# Editing a minibinder against a GH18 domain-containing protein

The surface this binder covers, on a GH18 domain-containing protein from *Acrobeloides nanus*, centres on an exposed strand flanked by helices and aromatic-rich loops. The 78-residue minibinder pairs its third strand with that strand and rests its second helix against a target helix.

Target sequence: MALYVDYINVMTYEFHNFAQQNYTGFNSPLFGRKDDYPNETTSNIKDAVQYYVDNGMRKDQIIVGFPTFGRGWTLLSENDTGVHAPCIGKSNGTRYFGWGGGATYADICDMLSKGARRVFDNEAKVPYLVLGKQWFSYDDEESYQIKVYLFLHINSIGFSSIG

Starting binder: MDLLELDLEDEGVEVTEYDVRDDDGDRVKLFVINPGSGRFQIAAPALLDEDGRIPPEDEELVAKIARIVRRTNEELRQ

Predicted starting complex, target first:
Amino acid sequence: MALYVDYINVMTYEFHNFAQQNYTGFNSPLFGRKDDYPNETTSNIKDAVQYYVDNGMRKDQIIVGFPTFGRGWTLLSENDTGVHAPCIGKSNGTRYFGWGGGATYADICDMLSKGARRVFDNEAKVPYLVLGKQWFSYDDEESYQIKVYLFLHINSIGFSSIG
Amino acid sequence: MDLLELDLEDEGVEVTEYDVRDDDGDRVKLFVINPGSGRFQIAAPALLDEDGRIPPEDEELVAKIARIVRRTNEELRQ
């Protein structure tokens, strides 16, 4: 978390990545999922921001992160590709991020153009893709529309009663 | 429809840039978008490559986020 004078940047991404777990998860999920493990039920944007609001931060002091990059894994099997799918490690290096475990949006677009299968998770309100054994959580225009609407709309009608 | 060619400052929202590192140590350009009027500010973090650049597609996505913020902001005023 990075702090600025009079503001708090709530870094609402990397909720799940390959360094933390050997199963798939979302980089920047908007909401929790019913299948969240007990220690991960608040690892999402809504709950992270709610914590600061509940502790007295004004909305205009809070900067909410909507990343343009994804995080990824190499799946154990091409036949188990959902959320919580077992993984053997980080995703392969990509054109713009050779270290692996991450992808720029350009890399995501490239994988989609090569036939990656996009899945939109209606609980977390974010997509993932699958290309062979490569699995990436990411964001796109659909997930941003939902995220932006929630945070700007809540600012008009109150945050604590969205659910 | 030309969704991807608008200048960020021409969207009528303030955008500020920062260079930071995330929790994994990766270099990130942080675009902070302020809709004003007591609302949450929105950051659009983008990964930097080794040369300190972001791909054009990622720049376009940041512009889309700013445009979505402006449009949503205008709709809520009505």

All structures and outcomes here come from computation rather than measurement. Each design edits the current lead, the best binder so far, and is compared with it.

## Design 1: Y18G, E57L, I65H

Binder Tyr18, in the first strand, grazes target Tyr4. In the second helix, Glu57 touches target Ala106 and Ile65 rests against target Tyr144.

The predicted interface after these edits is far less stable, and the starting binder remains the lead. No reliable pose emerges, so the new contacts are unknown. Glycine may loosen the strand, or polar histidine may suit the hydrophobic site poorly.

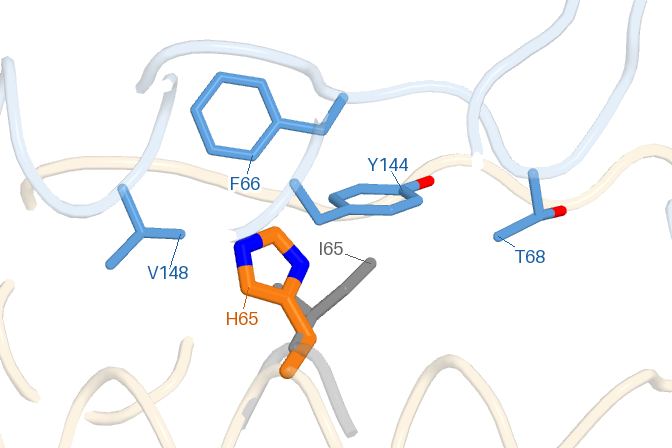
I65H near target Phe66, Tyr144 and Val148, with the old side chain gray, the new one orange and target residues blue. These views use one predicted model apiece and draw its polar contacts as dashes; the text counts only contacts that most of the models share.

## Design 2: A43V, D58L

Binder Ala43, in the third strand, pairs with the backbone of target Val64 and Phe66. Helical Asp58 hydrogen-bonds to the backbone of target Tyr105 and Ala106.

Binding is expected to decrease, so both edits are dropped. Val43 keeps the pairing and adds contact with target Ile63. Leu58 retains the local packing but cannot make aspartate's hydrogen bonds, a plausible cause of the loss, although neither edit is tested alone.

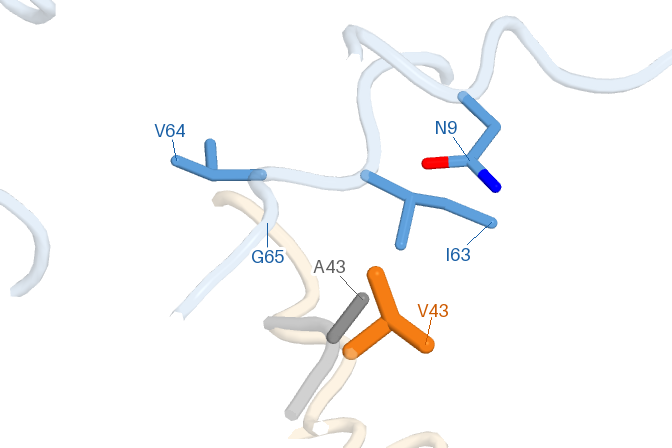
A43V beside target Asn9, Ile63, Val64 and Gly65.

## Design 3: D24N, E50D, L61M

In the binder's loops, Asp24 forms a salt bridge with target Arg71 but lies near negatively charged Glu14, while Glu50 has no lasting partner. Helical Leu61 contacts target Thr68, Tyr105 and Tyr144.

On this prediction, the edits would make binding stronger, and this design becomes the current lead. Asn24 trades its charge interactions for contact with target Phe18. Asp50 touches target Phe97 and hydrogen-bonds to the backbone of Tyr96 and Gly98, while binder Met61 keeps leucine's partners. Reduced repulsion, loop anchoring and methionine's flexible fit could each contribute.

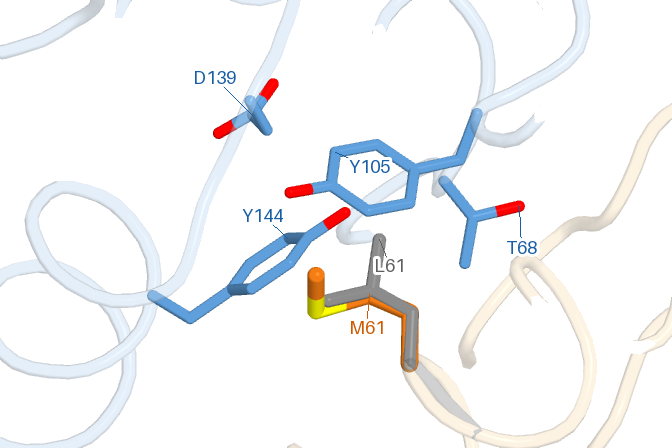
L61M among target Thr68, Tyr105, Asp139 and Tyr144.

## Design 4: Q41P, P45V

In the binder's third strand, Gln41 hydrogen-bonds to the backbone of target Asp60, Ile62 and Val64. Pro45 bonds to target Thr68 and lies against Tyr13 and Phe66.

With these edits, the binder is predicted to bind about equally well, so the lead stays. Pro41, lacking a backbone NH and a polar side chain, keeps only the bond to target Val64. Val45 gains an NH and pairs with target Phe66, so the changes may offset each other.

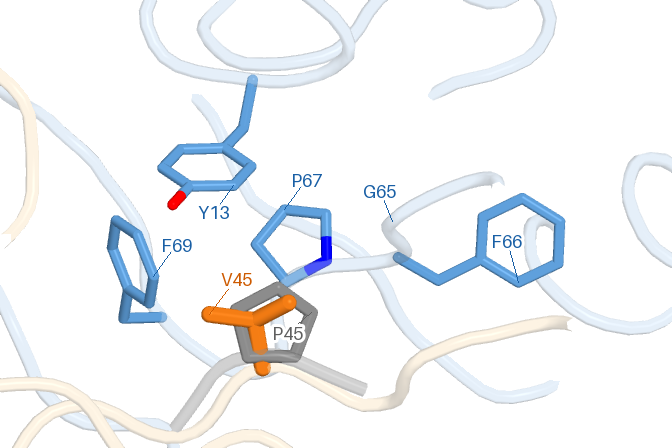
P45V with target Tyr13, Phe66 and Phe69.

## Design 5: R39E, F40Y

Binder loop residue Arg39 touches target Leu152. Its neighbour Phe40 fills a largely hydrophobic pocket that includes target Val49, Val53, Ile62, Val64 and Phe151.

In this model, the binder appears no better or worse, and neither edit is kept. Glu39 adds a hydrogen bond to target Asn155, while Tyr40 loses target Val53 but stays in the pocket. A similar ring probably preserves most of the fit.

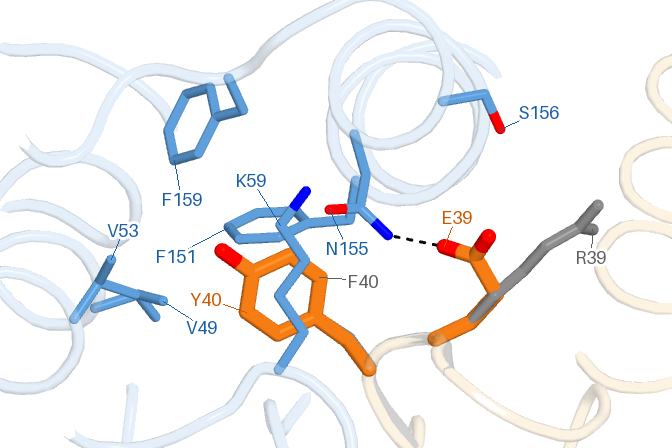
F40Y and R39E near target Val49, Val53, Phe151 and Asn155.

## Design 6: A44W, L48V

Binder Ala44, in the third strand, only brushes target Phe66, as loop residue Leu48 does target Phe97.

The variant is modelled to engage the target far less strongly and is discarded. Trp44 contacts target Phe66, and Val48 has no persistent partner. These contacts do not explain the drop, though bulky tryptophan might strain the binder's own fold.

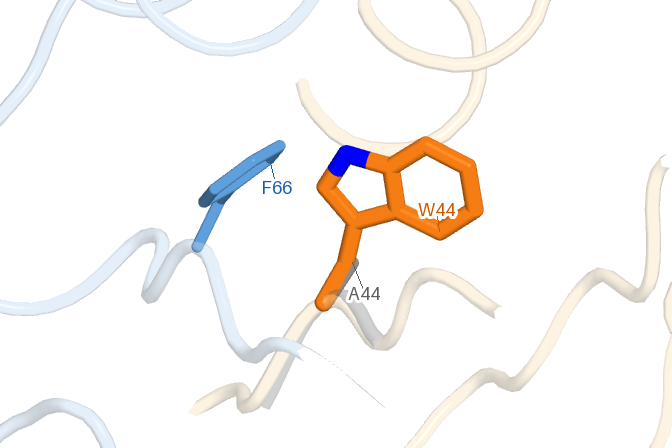
A44W beside target Phe66.

## Design 7: D22E, D23E

Binder Asp22, in the first strand, forms a salt bridge with target Arg71. Both it and loop residue Asp23 sit near target Glu14.

The modelled interface is about as stable as before, leaving the lead unchanged. Glu22 now hydrogen-bonds to target Tyr13, and Glu23 makes no sustained contact. The new bond and eased repulsion may balance the lost salt bridge.

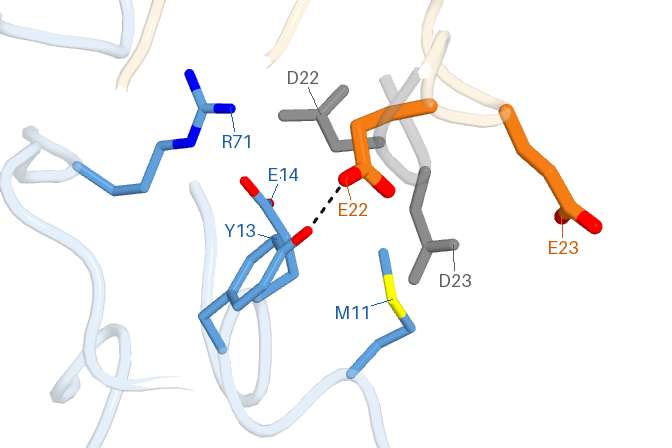
D22E and D23E near target Tyr13, Glu14 and Arg71.

## Design 8: V32M, G38H, D50W

Binder Val32, in the second strand, touches target Ile63. In the loops, Gly38 skims target Lys59 and Asp60, and Asp50 bonds to target Tyr96 and Gly98.

Binding is expected to stay level with the current lead, which is retained. Met32 and His38 keep the same neighbours. Trp50 exchanges hydrogen bonds for packing against target Gly98 and Trp99, suggesting that this loop accepts either kind of contact.

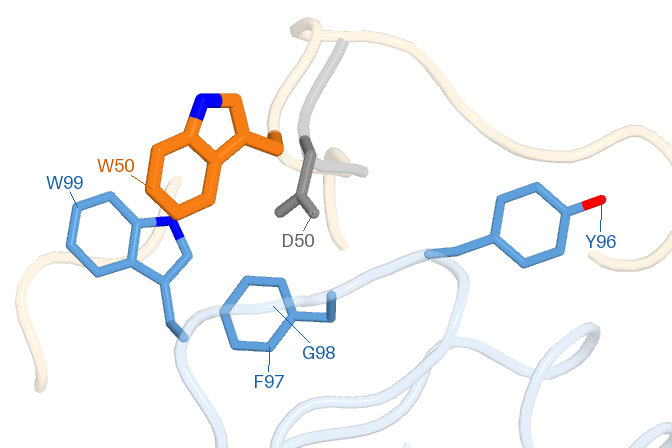
D50W against target Tyr96, Phe97, Gly98 and Trp99.

## Design 9: D22E, D23K, K64M

Binder Asp22 and Asp23 lie by target Glu14, while helical Lys64 forms a salt bridge with target Glu141.

On this prediction, the edits would make little difference, and none is carried forward. Glu22 again bonds to target Tyr13, while Lys23 finds no regular partner despite its positive charge. Met64 lies against target Glu141 and Tyr144, perhaps replacing charge attraction with packing.

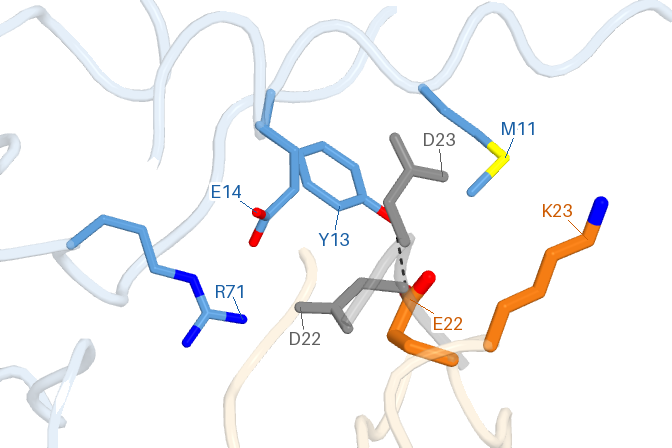
D22E and D23K near target Tyr13, Glu14 and Arg71.

## Design 10: R39G, Q41P, P45V

Binder Arg39 leans on target Leu152, while Gln41 and Pro45 hydrogen-bond along the target's backbone.

If these edits are made, the binder is expected to bind about equally well, so the lead stands. Pro41 and Val45 repeat the exchange of bonds in design 4. Gly39 hardly reaches the target, suggesting that arginine's side chain contributes little.

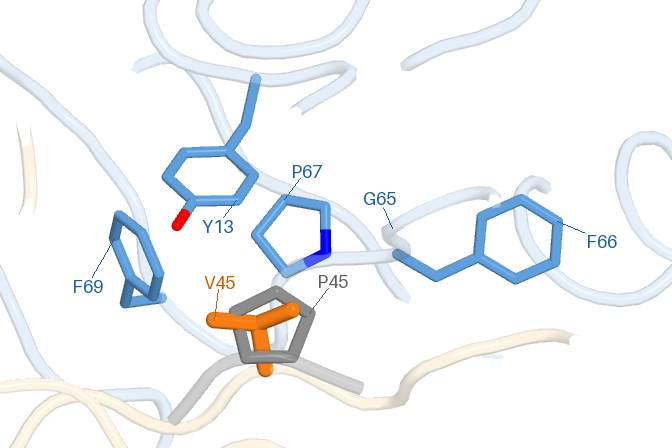
P45V alongside target Tyr13, Gly65, Phe66 and Phe69.

## Design 11: P35G, I42Y, E57V

Binder loop residue Pro35 touches target Leu152. Ile42, in the third strand, nestles among target Phe66, Val148 and Leu152, and helical Glu57 meets target Ala106.

In this model, the edits leave the binder far worse at binding, and they are rejected. The complex cannot be placed with confidence. Tyrosine may be too large and polar for isoleucine's niche, but a loosened loop or the loss of Glu57, also replaced in design 1, could matter too.

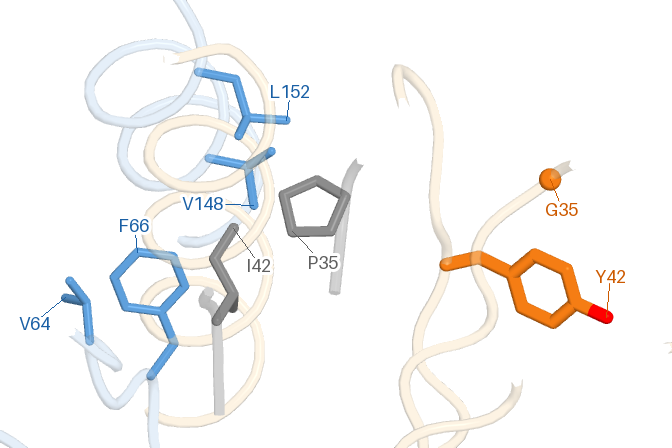
I42Y and P35G overlaid on the earlier design's pose, with target Val64, Phe66, Val148 and Leu152.

## Design 12: D22T, L30E

Binder Asp22 pairs with target Arg71 while crowding like-charged Glu14. Leu30, in the binder's second strand, only grazes target Asn9.

The variant is predicted to engage the target more strongly and becomes the current lead. Thr22 gives up the salt bridge and hydrogen-bonds to target Glu14, while Glu30 bonds to target Asn9 and Tyr13. Better matching of polar groups probably helps, though the credit cannot be divided. Relieving repulsion at position 22 may not suffice, since designs 7 and 9 also do so.

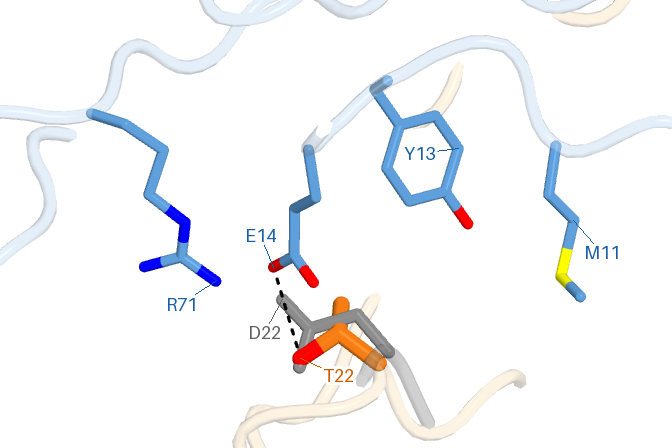
D22T near target Met11, Tyr13, Glu14 and Arg71.

## Design 13: D23T, L47F, T72F

Binder Asp23 lies near target Glu14. Leu47, in the third strand, contacts target Phe69, Phe97 and Thr104, and helical Thr72 touches target Val148 and Leu152.

The computed interface is about as stable as before, so the lead holds. Thr23 is disengaged, and Phe47 keeps both aromatic partners. Phe72 also reaches target Tyr149 and His153, possibly compensating for binder Thr22 losing contact with target Glu14.

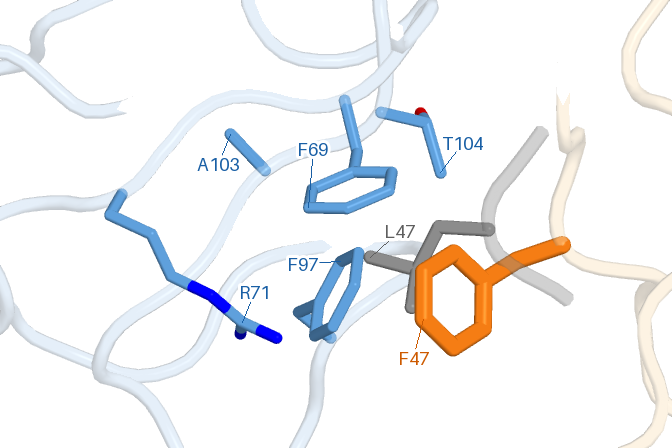
L47F among target Phe69, Phe97 and Thr104.

## Design 14: F40P, Q41P

Binder Phe40 occupies the hydrophobic pocket, and Gln41 pairs with target Ile62 and Val64.

Binding is expected to remain level, and the edits are not adopted. Pro40 keeps target Ile62 and Phe151 but trades the pocket's valines for Tyr7, Asp60 and Asn155. Binder Pro41 retains glutamine's packing without its hydrogen bonds. The contacts do not readily explain why these losses are tolerated.

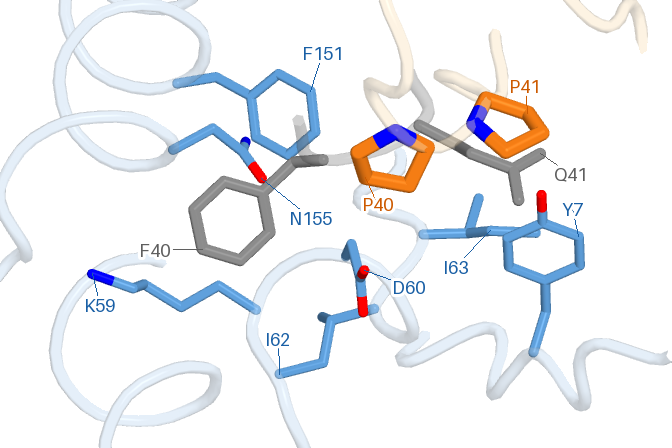
F40P and Q41P near target Tyr7, Asp60, Ile62, Ile63 and Phe151.

## Design 15: P45V, L76V

Binder Pro45 bonds to target Thr68, and Leu76, late in the second helix, touches target Leu152 and His153.

On this prediction, binding would be essentially no different, and the lead is kept. Val45 again adds a backbone bond to target Phe66, but the shorter Val76 loses target Leu152, and binder Glu30 loses its bond to target Tyr13. These changes may cancel.

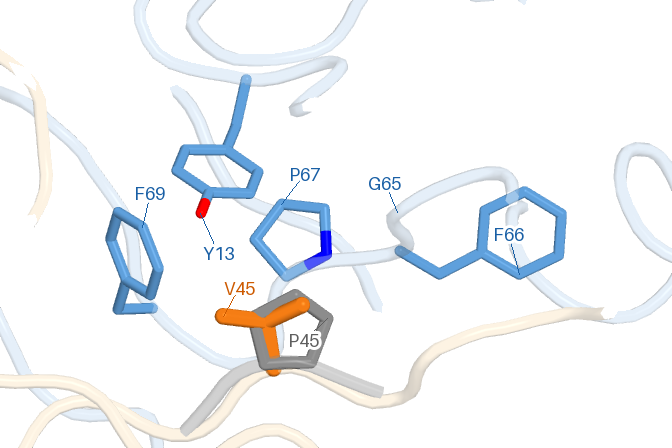
P45V beside target Tyr13, Phe66, Pro67 and Phe69.

## The overall best design: D22T, D24N, L30E, E50D, L61M

The best design combines the edits of designs 3 and 12. It has a confidently modelled interface and is predicted to bind far better than the starting binder.

Final sequence: MDLLELDLEDEGVEVTEYDVRTDNGDRVKEFVINPGSGRFQIAAPALLDDDGRIPPEDEEMVAKIARIVRRTNEELRQ

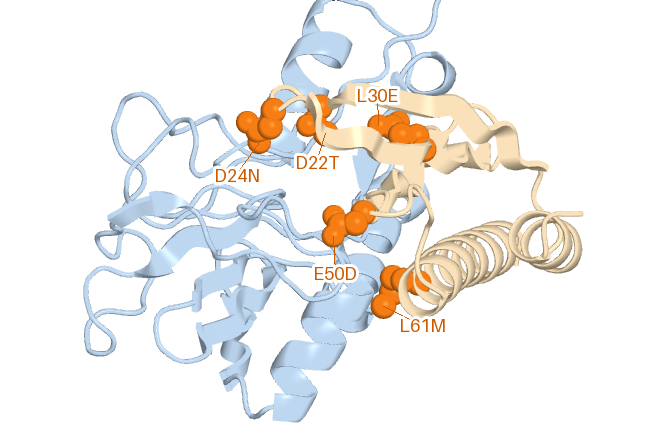
The final complex, with the target pale blue, the binder pale orange and side chains that differ from the start as orange spheres.

## What this target wants from a binder

The predictions favor a strand at binder positions 41 to 45 that pairs with the target's backbone from Ile62 to Thr68. Alongside it, hydrophobic binder residues Met61, Ile65, Ile68 and Val69 cover the target helix around Tyr144 and Val148, and binder Asp58 accepts backbone hydrogen bonds.

At the polar edge, they favor neutral Thr22 and Asn24 near target Glu14, a hydrogen-bonding Glu30 by target Asn9 and Tyr13, and Asp50 against the target's aromatic loop, although these gains come only in combination. Binder positions 23, 39 to 41, 45 and 50 tolerate the alternatives tried.

The predictions disfavor combinations that put large aromatics at binder position 42 or 44, glycine at 18 or 35, histidine at 65, or hydrophobic residues at 57 or 58. None of these is tested alone, so each remains a suspected liability.